# Mutating a Nanobody Against a SnoaL-like Polyketide Cyclase

The target is a SnoaL-like polyketide cyclase from Chitinophaga, and the binder is a nanobody.

Target sequence: MTTQEKNKIIVRKFNEEFLMNGDLEVFETVVDKDFINYNFPASEDTRTITRDFIYTLHKAITNRKLTIIDMLTEGDKVVTFKTIEGTLSAPFMNATVIGSKITLKIIDIVQLRDEKYIGHWSVREVII

Starting nanobody sequence: EVQLVESGGGLVQAGGSLRLSCVASGITLGNNFLAWYRQPPGNERDWVATIFYSFTEYADSVKGRFTVSRDNAKNTLYLQMNSLEPEDTATYYCWDFRELIWGQGTLVTVSS

A model of the two together, with the target as the first chain:
């Protein structure tokens, strides 16, 4: 199994087990201690912020369904195009209608080293 | 008892400034996901600004004019509102996402 094939498996596992279900053990195992999430200010511990943001997302959006539309690899990076659909359960930014359907369309890039996440970039569109 | 209390609202002329405060008791705000919302007269509650650690985000209608911040030593969330417009007239509420609680609100009236 190539490194790129292994990396896709890791990214799928992380999406299914941590991003969707909050398995902290998966986060601690997969996310390197030197990990940087480039979506957050460089002055912060962006590893901790990433964990806490995902738990906030879990409170805001319940009954979540992940659809991985495509996964592409180049070098040490995995690009994932995905949607997360769910029910709004608490006000979250401009989404305020409790019980409404919310969809996140996401393209992210994960950089891996030695089967661990070392970097992350994402863009997302919130569809209410 | 867990409580959020907003203050600092009032009547201000267009172009003016106000600073709103939200003091928490019974909880520590910390690095929590916190937000300001506002409810214009006769309308639904609209998002204004969010703070989470040092990350901040603003509604387009207030970007560049409003600044959200917090002082953990005072257990207080702030909203600095500059270049106020009549459309900013609303009751302003703070929101603590961890505890899922609202404050009681503070009224801001911007006269033309």
């Amino acid at each position: 199994m190539t490194t790129q094939e292994k990396n896709k498996i890791i990214v799928r596992k992380f999406n299914e087990e941590f991003l969707m279900n909050g398995d902290l053990e998966v986060f601690e195992t997969v996310v390197d201690k030197d990990f940087i999430n480039y979506n957050f200010p460089a002055s912060e511990d962006t590893r901790t912020i990433t964990r806490d943001f995902i738990y906030t997302l879990h409170k805001a959006i319940t009954n979540r369904k992940l659809t991985i539309i495509d996964m592409l690899t180049e070098g040490d990076k995995v690009v994932t195009f995905k949607t997360i659909e769910g029910t709004l359960s608490a006000p979250f930014m401009n989404a305020t209608v409790i019980g409404s359907k919310i969809t996140l369309k996401i393209i992210d890039i994960v950089q891996l080293r030695d089967e661990k996440y070392i970097g992350h970039w994402s863009v997302r569109e919130v569809i209410i | 008892e867990v409580q959020l209390v907003e203050s600092g609202g009032g009547l201000v002329q267009a172009g003016g400034s106000l600073r709103l405060s939200c003091v928490a008791s019974g909880i520590t705000l910390g690095n929590n996901f916190l937000a300001w919302y506002r409810q214009p007269p006769g309308n639904e509650r609209d998002w204004v600004a969010t703070i989470f650690y040092s990350f901040t985000e603003y509604a387009d209608s207030v970007k560049g004019r409003f600044t959200v911040s917090r002082d953990n030593a005072k257990n207080t969330l702030y909203l600095q509102m500059n270049s106020l417009e009549p459309e900013d007239t609303a009751t302003y509420y703070c929101w603590d996402f961890r505890e899922l609680i609202w404050g009681q609100g503070t009224l801001v009236t911007v006269s033309s």

Every structure and every binding outcome described here was computed, not measured in a laboratory. Residues are numbered sequentially along each chain as shown, not by an antibody scheme. Each mutant is built on the template, meaning the best design so far.

## Phe55→Tyr with Arg98→Lys

The first mutant changes two binder loops. In CDR2, Phe55 lies against the target's Phe40, and it becomes tyrosine. In CDR3, Arg98 uses its backbone, not its side chain, to hydrogen-bond with the target's Lys59, and it becomes lysine.

Binding after these two mutations is predicted to be stronger, so both are carried into the template. Tyr55 still touches Phe40 and now reaches the target's Pro41 as well, while Lys98 keeps the same backbone hydrogen bond. A plausible reason is that tyrosine keeps the aromatic ring and adds a polar group that tolerates a partly exposed loop. The two changes came together, however, so their shares can't be separated.

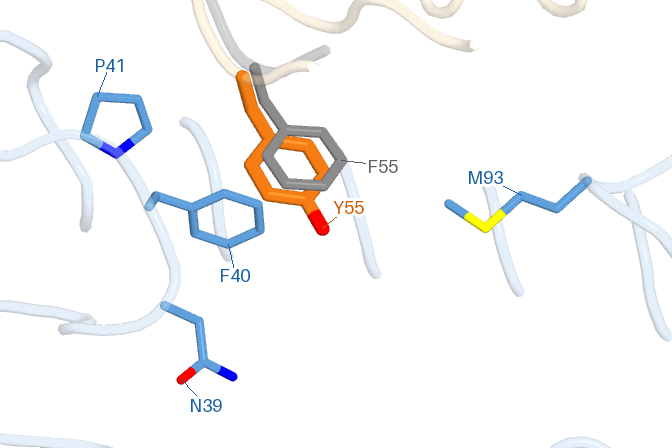
Close-up of Phe55→Tyr with the target's Asn39, Phe40, Pro41 and Met93; the old side chain is gray, the new one orange and the target's residues blue. In every panel, a dashed line is a polar contact in that particular model; the text follows the consensus of the predictions, so the two can differ.

## Phe33→Val with Ser54→Asp

Phe33, in CDR1, contacts the target's Thr56, Phe92 and Met93; here it is cut down to valine. Ser54, in CDR2, sits beside the target's Glu44 and hydrogen-bonds to it through both backbone and side chain; here it becomes aspartate.

Relative to the template, this pair is predicted to weaken the association with the target greatly, and the template stays as it was. Val33 keeps only Thr56. Asp54 touches Pro41 and Glu44, but both hydrogen bonds are gone. Elsewhere, Tyr37 gains contact with Pro91, while Trp95 loses its side-chain hydrogen bond to the backbone of Pro91. The likeliest problem is that Asp54 brings a negative charge up to the negative Glu44, although the smaller residue at 33 may cost just as much.

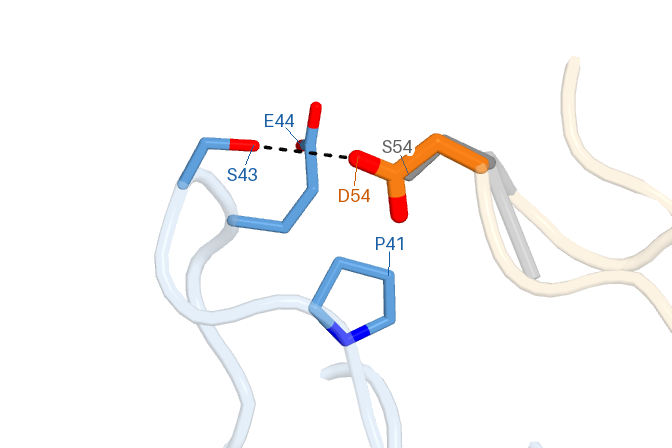
Close-up of Ser54→Asp with the target's Pro41, Ser43 and Glu44.

## Phe52→Leu with Ser54→Val

Phe52 is the CDR2 residue that lies against a target helix, touching Ile49, Asp52 and Phe53. It becomes leucine, while Ser54, with its paired hydrogen bonds to Glu44, becomes valine.

Upon these mutations, the complex with the target is predicted to form far less readily, and neither change is kept. Leu52 holds on to Ile49 and Phe53 but not Asp52. Val54 rests against Pro41 and Glu44 without either hydrogen bond. Valine's side chain can't hydrogen-bond, which probably leaves Glu44 poorly satisfied; how much the loss of the ring at 52 adds is not resolved.

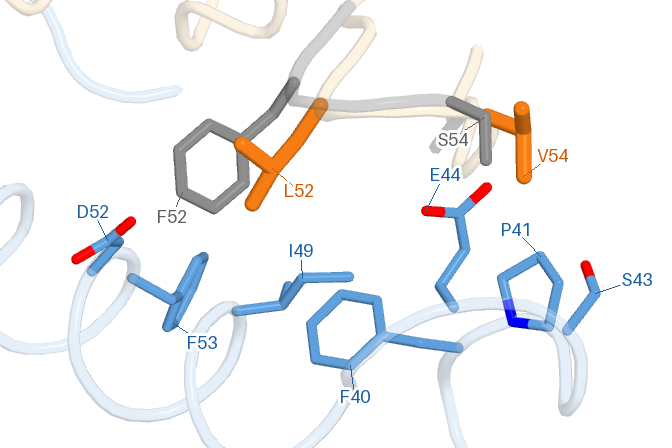
Close-up of Phe52→Leu and Ser54→Val with the target's Phe40, Pro41, Ser43, Glu44, Ile49, Asp52 and Phe53.

## Leu100→Trp

Leu100, in CDR3, only grazes the target's Ala90. This mutant replaces it with the much larger tryptophan.

Incorporating Trp100 is expected to reduce affinity, so leucine remains in the template. The new side chain does make firmer contact, with Ser89 and Ala90. Its neighbors pay for it, though: Phe33 leaves Met93, Trp95 loses its hydrogen bond to the backbone of Pro91, and the backbone bond from Lys98 to Lys59 disappears. Perhaps the added bulk disturbs the surrounding contacts more than it contributes.

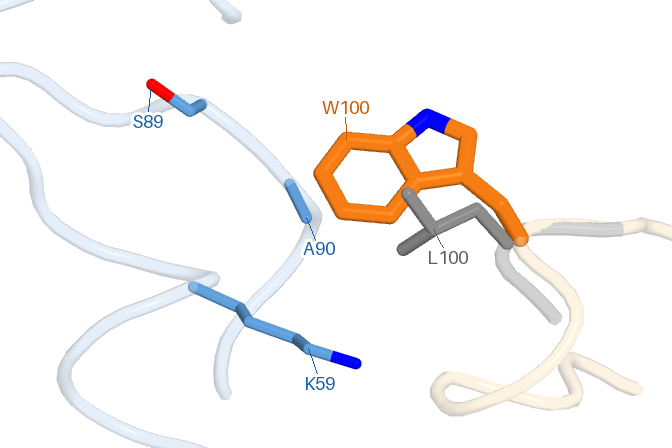
Close-up of Leu100→Trp with the target's Lys59, Ser89 and Ala90.

## Tyr53→Phe with Glu57→Asp

Tyr53, in CDR2, touches the target's Glu44 and Ile49 and hydrogen-bonds to Asp52. Its mutation to phenylalanine removes just the hydroxyl. Glu57, at the far end of the same loop, contacts Met93 and is shortened to aspartate.

Binding after this pair of mutations is predicted to be far weaker, and the template is unchanged. Phe53 still lies against Glu44 and Ile49, but the hydrogen bond to Asp52 is gone. Asp57 has only a glancing contact with Met93. The missing hydroxyl is a reasonable suspect, since the ring keeps its other contacts, but the shorter acid at 57 can't be excluded.

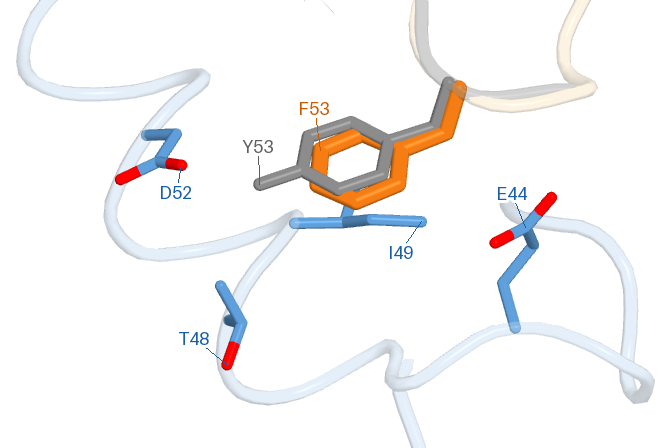
Close-up of Tyr53→Phe with the target's Glu44, Thr48, Ile49 and Asp52.

## Tyr55→Ala with Phe97→Asn

Tyr55 touches Phe40 and Pro41 on the target, and here it is trimmed to alanine. Phe97, in CDR3, covers Thr56, Lys59, Ala60 and Ala90, and it becomes the smaller, polar asparagine.

Relative to the template, this pair is predicted to leave the association with the target about the same, and the template stands. Ala55 remains in reach of Phe40 and Pro41, whereas Asn97 makes only light contact with Thr56, Lys59, Ala90 and Pro91. So much lost surface might be expected to cost more, and the contacts do not explain why it doesn't. One change may be offsetting the other.

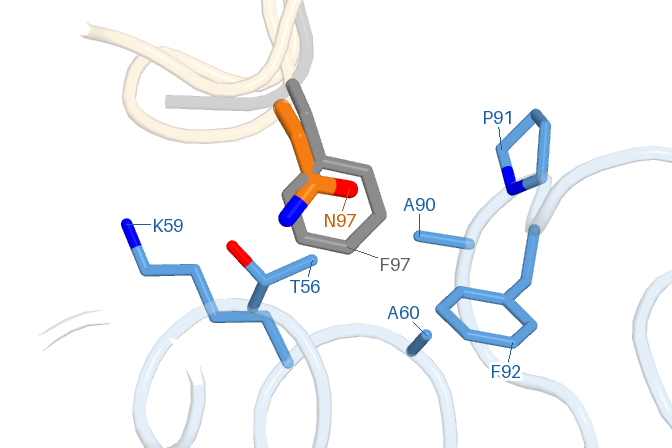
Close-up of Phe97→Asn with the target's Thr56, Lys59, Ala60, Ala90, Pro91 and Phe92.

## Phe52→Ser with Ser54→Gly

Two CDR2 positions change again. Phe52, set against Ile49, Asp52 and Phe53, becomes serine. Ser54, bonded to Glu44 through backbone and side chain, becomes glycine.

Upon these mutations, the complex is predicted to form far less readily, and the template keeps both original residues. Ser52 scarcely reaches Ile49. Gly54 retains the backbone hydrogen bond to Glu44 but has no side chain to supply the other. The loss spreads, too: Tyr53 gives up its hydrogen bond to Asp52, and Phe33 shifts toward Ile49 and Asp52, away from Phe92 and Met93. A small polar serine probably can't fill the space a phenylalanine occupied, though the glycine may also contribute.

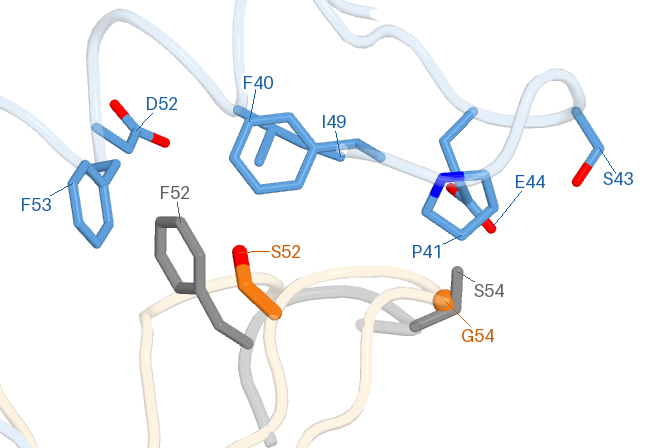
Close-up of Phe52→Ser and Ser54→Gly with the target's Phe40, Pro41, Ser43, Glu44, Ile49, Asp52 and Phe53.

## Phe97→Asp

This mutant changes position 97 alone, replacing the phenylalanine that covers Thr56, Lys59, Ala60 and Ala90 with aspartate.

Incorporating Asp97 is expected to leave affinity about the same, so the template is not updated. Aspartate gives up the broad nonpolar contact but forms a salt bridge with the target's Lys59. Nearby, the hydrogen bonds made by Trp95 and by the backbone of Lys98 are lost, as is Phe33's contact with Met93. The attraction between opposite charges plausibly makes up for what the ring provided.

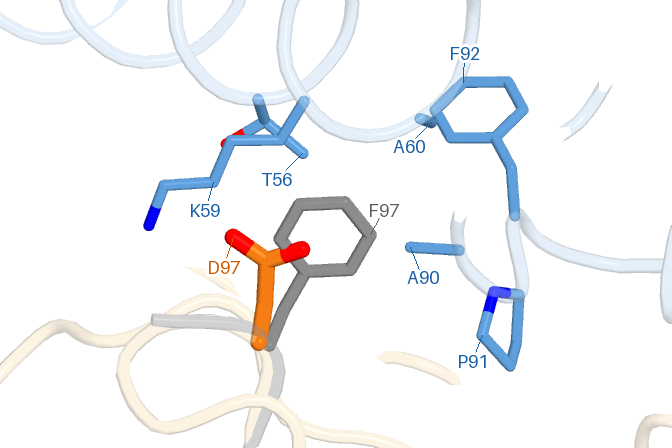
Close-up of Phe97→Asp with the target's Thr56, Lys59, Ala60, Ala90, Pro91 and Phe92.

## Tyr53→Arg with Tyr55→Met

Both CDR2 tyrosines are replaced. Tyr53, which touches Glu44 and Ile49 and hydrogen-bonds to Asp52, becomes arginine; Tyr55, against Phe40 and Pro41, becomes methionine.

Binding after this double mutation is predicted to be far weaker, and the template keeps its tyrosines. The model does not settle on a position for either new side chain, so there are no contacts to reason from. On charge alone, arginine might have suited the acidic Glu44 and Asp52, but that is evidently not enough here.

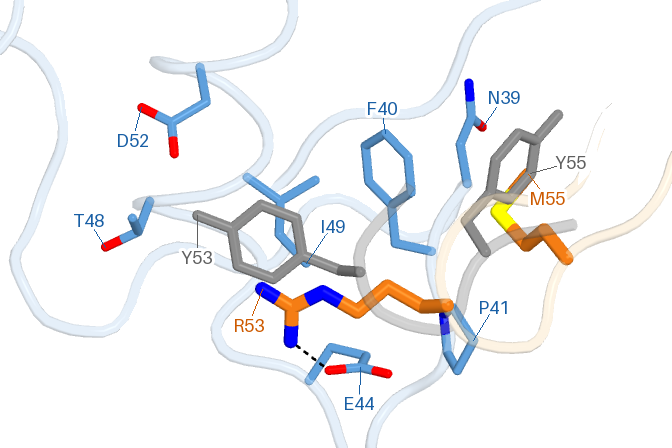
Close-up of Tyr53→Arg and Tyr55→Met with the target's Asn39, Phe40, Pro41, Glu44, Thr48, Ile49 and Asp52.

## Tyr53→Leu

Here Tyr53 changes alone, to leucine. The template's tyrosine combines contact with Glu44 and Ile49 with a hydrogen bond to Asp52.

Relative to the template, Leu53 is predicted to weaken the association with the target greatly, and it is not adopted. Leucine still touches Glu44 and Ile49, but it cannot hydrogen-bond to Asp52, which is probably the main cost. Phe33 also loses Phe92 and Met93, and Phe52 loses Asp52. New contacts from Tyr37 to Pro91, and from the backbone of Arg45 to Thr96, do not make up the difference.

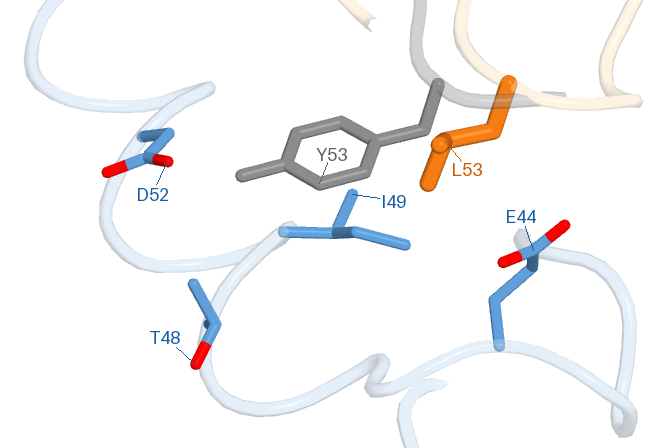
Close-up of Tyr53→Leu with the target's Glu44, Thr48, Ile49 and Asp52.

## Trp95→Leu

Trp95, in CDR3, lies against the target's Pro91 and hydrogen-bonds through its side chain to that residue's backbone. Leucine takes its place.

Upon this mutation, the complex is predicted to form less readily, and tryptophan stays. Leu95 still touches Pro91, but its side chain has no group able to hydrogen-bond, which likely accounts for part of the loss. Leu100 picks up contacts with Lys59 and Ala90, while Phe33 drops Phe92 and Met93.

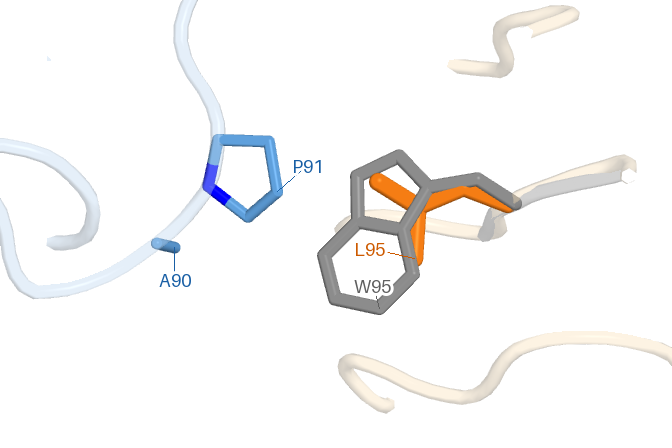
Close-up of Trp95→Leu with the target's Ala90 and Pro91.

## Tyr53→Thr with Phe97→Lys

Tyr53, with its hydrogen bond to Asp52, becomes the much smaller threonine. Phe97, over Thr56, Lys59, Ala60 and Ala90, becomes lysine.

Incorporating both mutations is expected to reduce affinity sharply, and the template is left alone. Neither new side chain finds a reliable position in the model, so the contacts offer no explanation. Placing a lysine near the target's own Lys59 may be unfavorable, since like charges repel, but the change at 53 could equally be responsible.

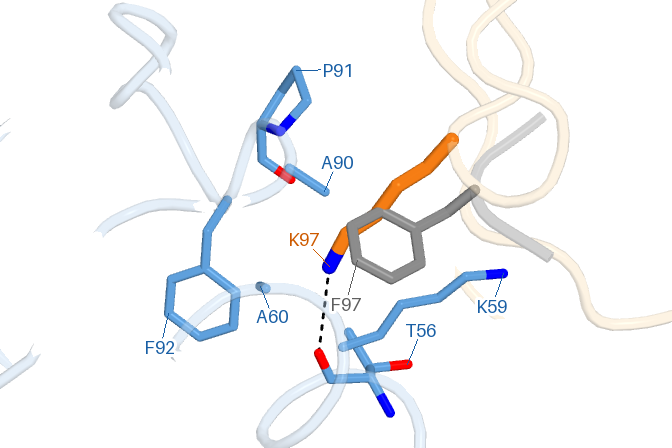
Close-up of Phe97→Lys with the target's Thr56, Lys59, Ala60, Ala90, Pro91 and Phe92.

## Phe52→Pro with Ser54→Gly

Phe52, against Ile49, Asp52 and Phe53, becomes proline, and Ser54, doubly bonded to Glu44, becomes glycine.

Binding after these mutations is predicted to be far weaker, and neither is carried forward. Pro52 touches only Phe40, and Gly54 merely brushes Pro41, with no hydrogen bond to Glu44 left. Phe33 moves onto Phe40 and abandons Thr56, Phe92 and Met93. Proline is both smaller than phenylalanine and more rigid in its backbone, so it may upset the loop as a whole, but the pair can't be untangled.

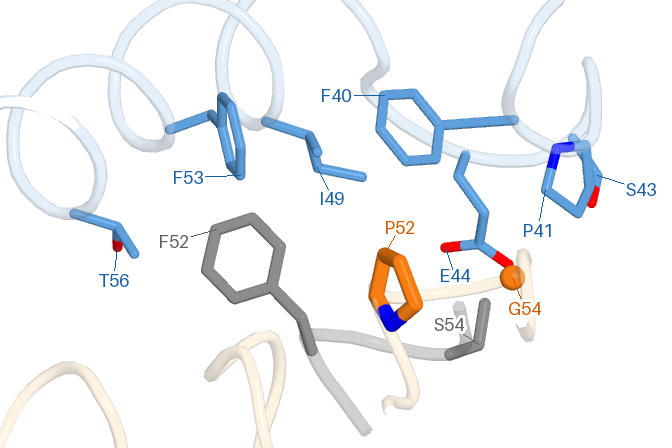
Close-up of Phe52→Pro and Ser54→Gly with the target's Phe40, Pro41, Ser43, Glu44, Ile49, Phe53 and Thr56.

## Phe97→Leu

Position 97 changes alone once more. The template's phenylalanine covers Thr56, Lys59, Ala60 and Ala90, and leucine replaces it.

Relative to the template, Leu97 is predicted to strengthen the association with the target, and it joins the template. Leucine touches fewer residues, just Thr56 and Ala60. Elsewhere, Thr50 gains contact with Met93, and Tyr53 now lies against Asp52 as well as bonding to it. A compact, nonpolar side chain may simply suit this small patch better than a bulky ring.

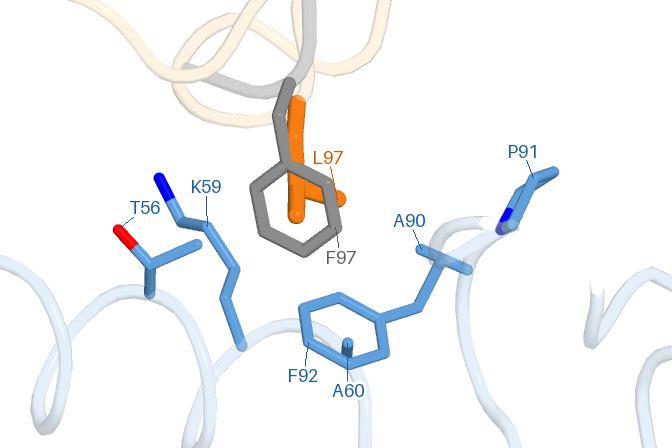
Close-up of Phe97→Leu with the target's Thr56, Lys59, Ala60, Ala90, Pro91 and Phe92.

## Phe33→Ser with Tyr53→Phe

In the updated template, Phe33 reaches Phe53, Thr56, Phe92 and Met93, and it becomes serine. Tyr53, touching Glu44, Ile49 and Asp52 and hydrogen-bonded to the last, becomes phenylalanine.

Upon these mutations, the complex is predicted to form far less readily, and the template holds. Ser33 makes no lasting contact with the target. Phe53 keeps only Ile49, without the hydrogen bond, and Thr50 loses Met93. Serine is probably too small and polar to replace an aromatic ring among nonpolar neighbors, with the loss at 53 adding an unknown share.

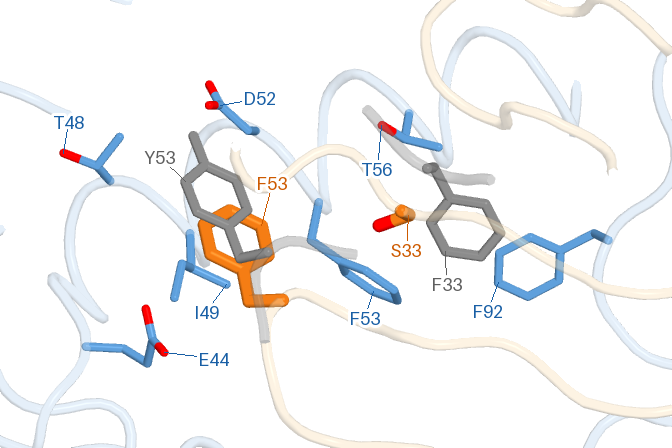
Close-up of Tyr53→Phe and Phe33→Ser with the target's Glu44, Thr48, Ile49, Asp52, Phe53, Thr56 and Phe92.

## Phe52→Ala with Leu100→Phe

Phe52 now touches Phe40, Ile49, Asp52 and Phe53, and it is reduced to alanine. Leu100, which lightly meets Lys59 and Ala90, becomes phenylalanine.

Incorporating this pair is expected to reduce affinity sharply, so it is set aside. Phe100 does make firmer contact with Lys59 and Ala90, but Ala52 has no steady contact at all. Phe33 also leaves Phe92 and Met93 for Asp52, and Trp47 loses Asn94. The emptied space at 52 is the likelier cause, though the pairing leaves some doubt.

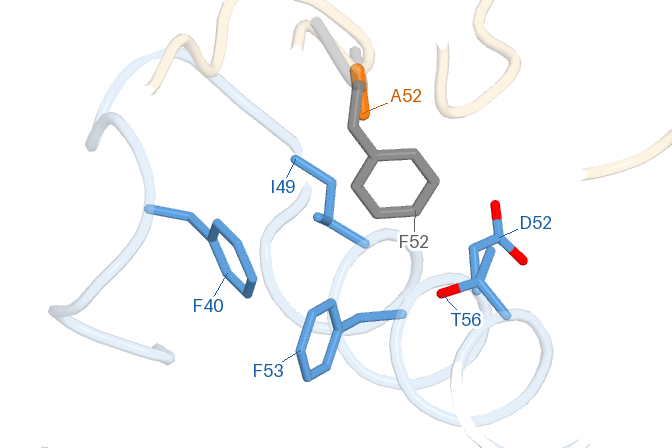
Close-up of Phe52→Ala with the target's Phe40, Ile49, Asp52, Phe53 and Thr56.

## Tyr53→Met

Tyr53 changes alone, to methionine, giving up a ring that touches Glu44, Ile49 and Asp52 and a hydrogen bond to Asp52.

Binding after this mutation is predicted to be far weaker, and tyrosine stays. Met53 touches only Ile49, and both Thr50 and Glu57 lose Met93. Methionine is nonpolar and flexible, and it likely fails because it can't replace the hydrogen bond to Asp52.

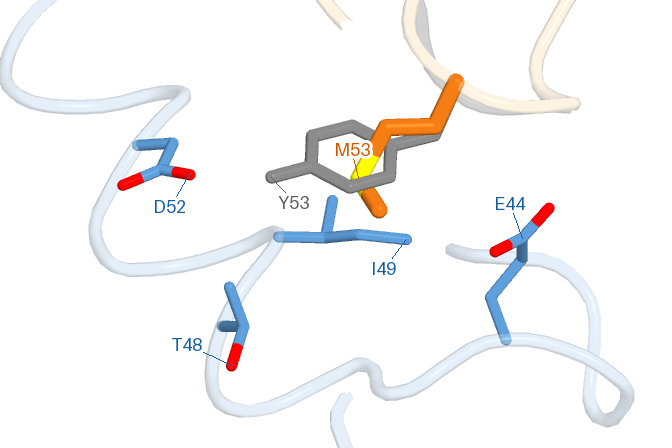
Close-up of Tyr53→Met with the target's Glu44, Thr48, Ile49 and Asp52.

## The best design

The best design overall is the starting nanobody with Phe55→Tyr, Arg98→Lys and Phe97→Leu. It is predicted to bind far better than the start, with a confidently modelled interface.

Final nanobody sequence: EVQLVESGGGLVQAGGSLRLSCVASGITLGNNFLAWYRQPPGNERDWVATIFYSYTEYADSVKGRFTVSRDNAKNTLYLQMNSLEPEDTATYYCWDLKELIWGQGTLVTVSS

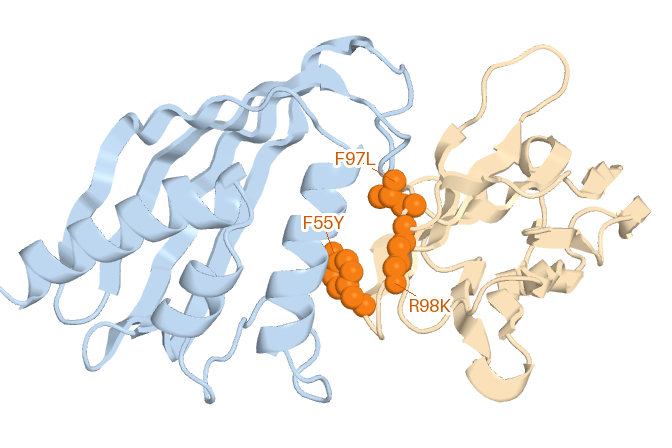
The whole final complex, with the target pale blue, the binder pale orange, and the side chains that differ from the start shown as orange spheres.

## What this target wants from a binder

The predictions favor a CDR2 that offers both rings and hydrogen bonds. Position 53 gives the clearest lesson: it wants tyrosine, which can lie against Ile49 and hydrogen-bond to Asp52. Leucine and methionine each fail there on their own, and every other replacement fails in company. Position 52 appears to need a large aromatic side chain against the target's helix, and position 54 a small residue that can hydrogen-bond to Glu44, with no negative charge. Those two were never tested alone, so both lessons stay tentative. The same holds for phenylalanine at 33, whose smaller replacements always came with another change.

In CDR3, the predictions favor tryptophan at 95, for its contact and hydrogen bond at Pro91, and leucine rather than tryptophan at 100. Position 97 is more forgiving: compact, nonpolar leucine does best, aspartate is tolerated opposite Lys59, and lysine is a doubtful choice. Tyrosine at 55 and lysine at 98 arrived together, so their separate value is unknown. Above all, avoid trading away the ring at 52 or the hydroxyl at 53 for extra contact elsewhere.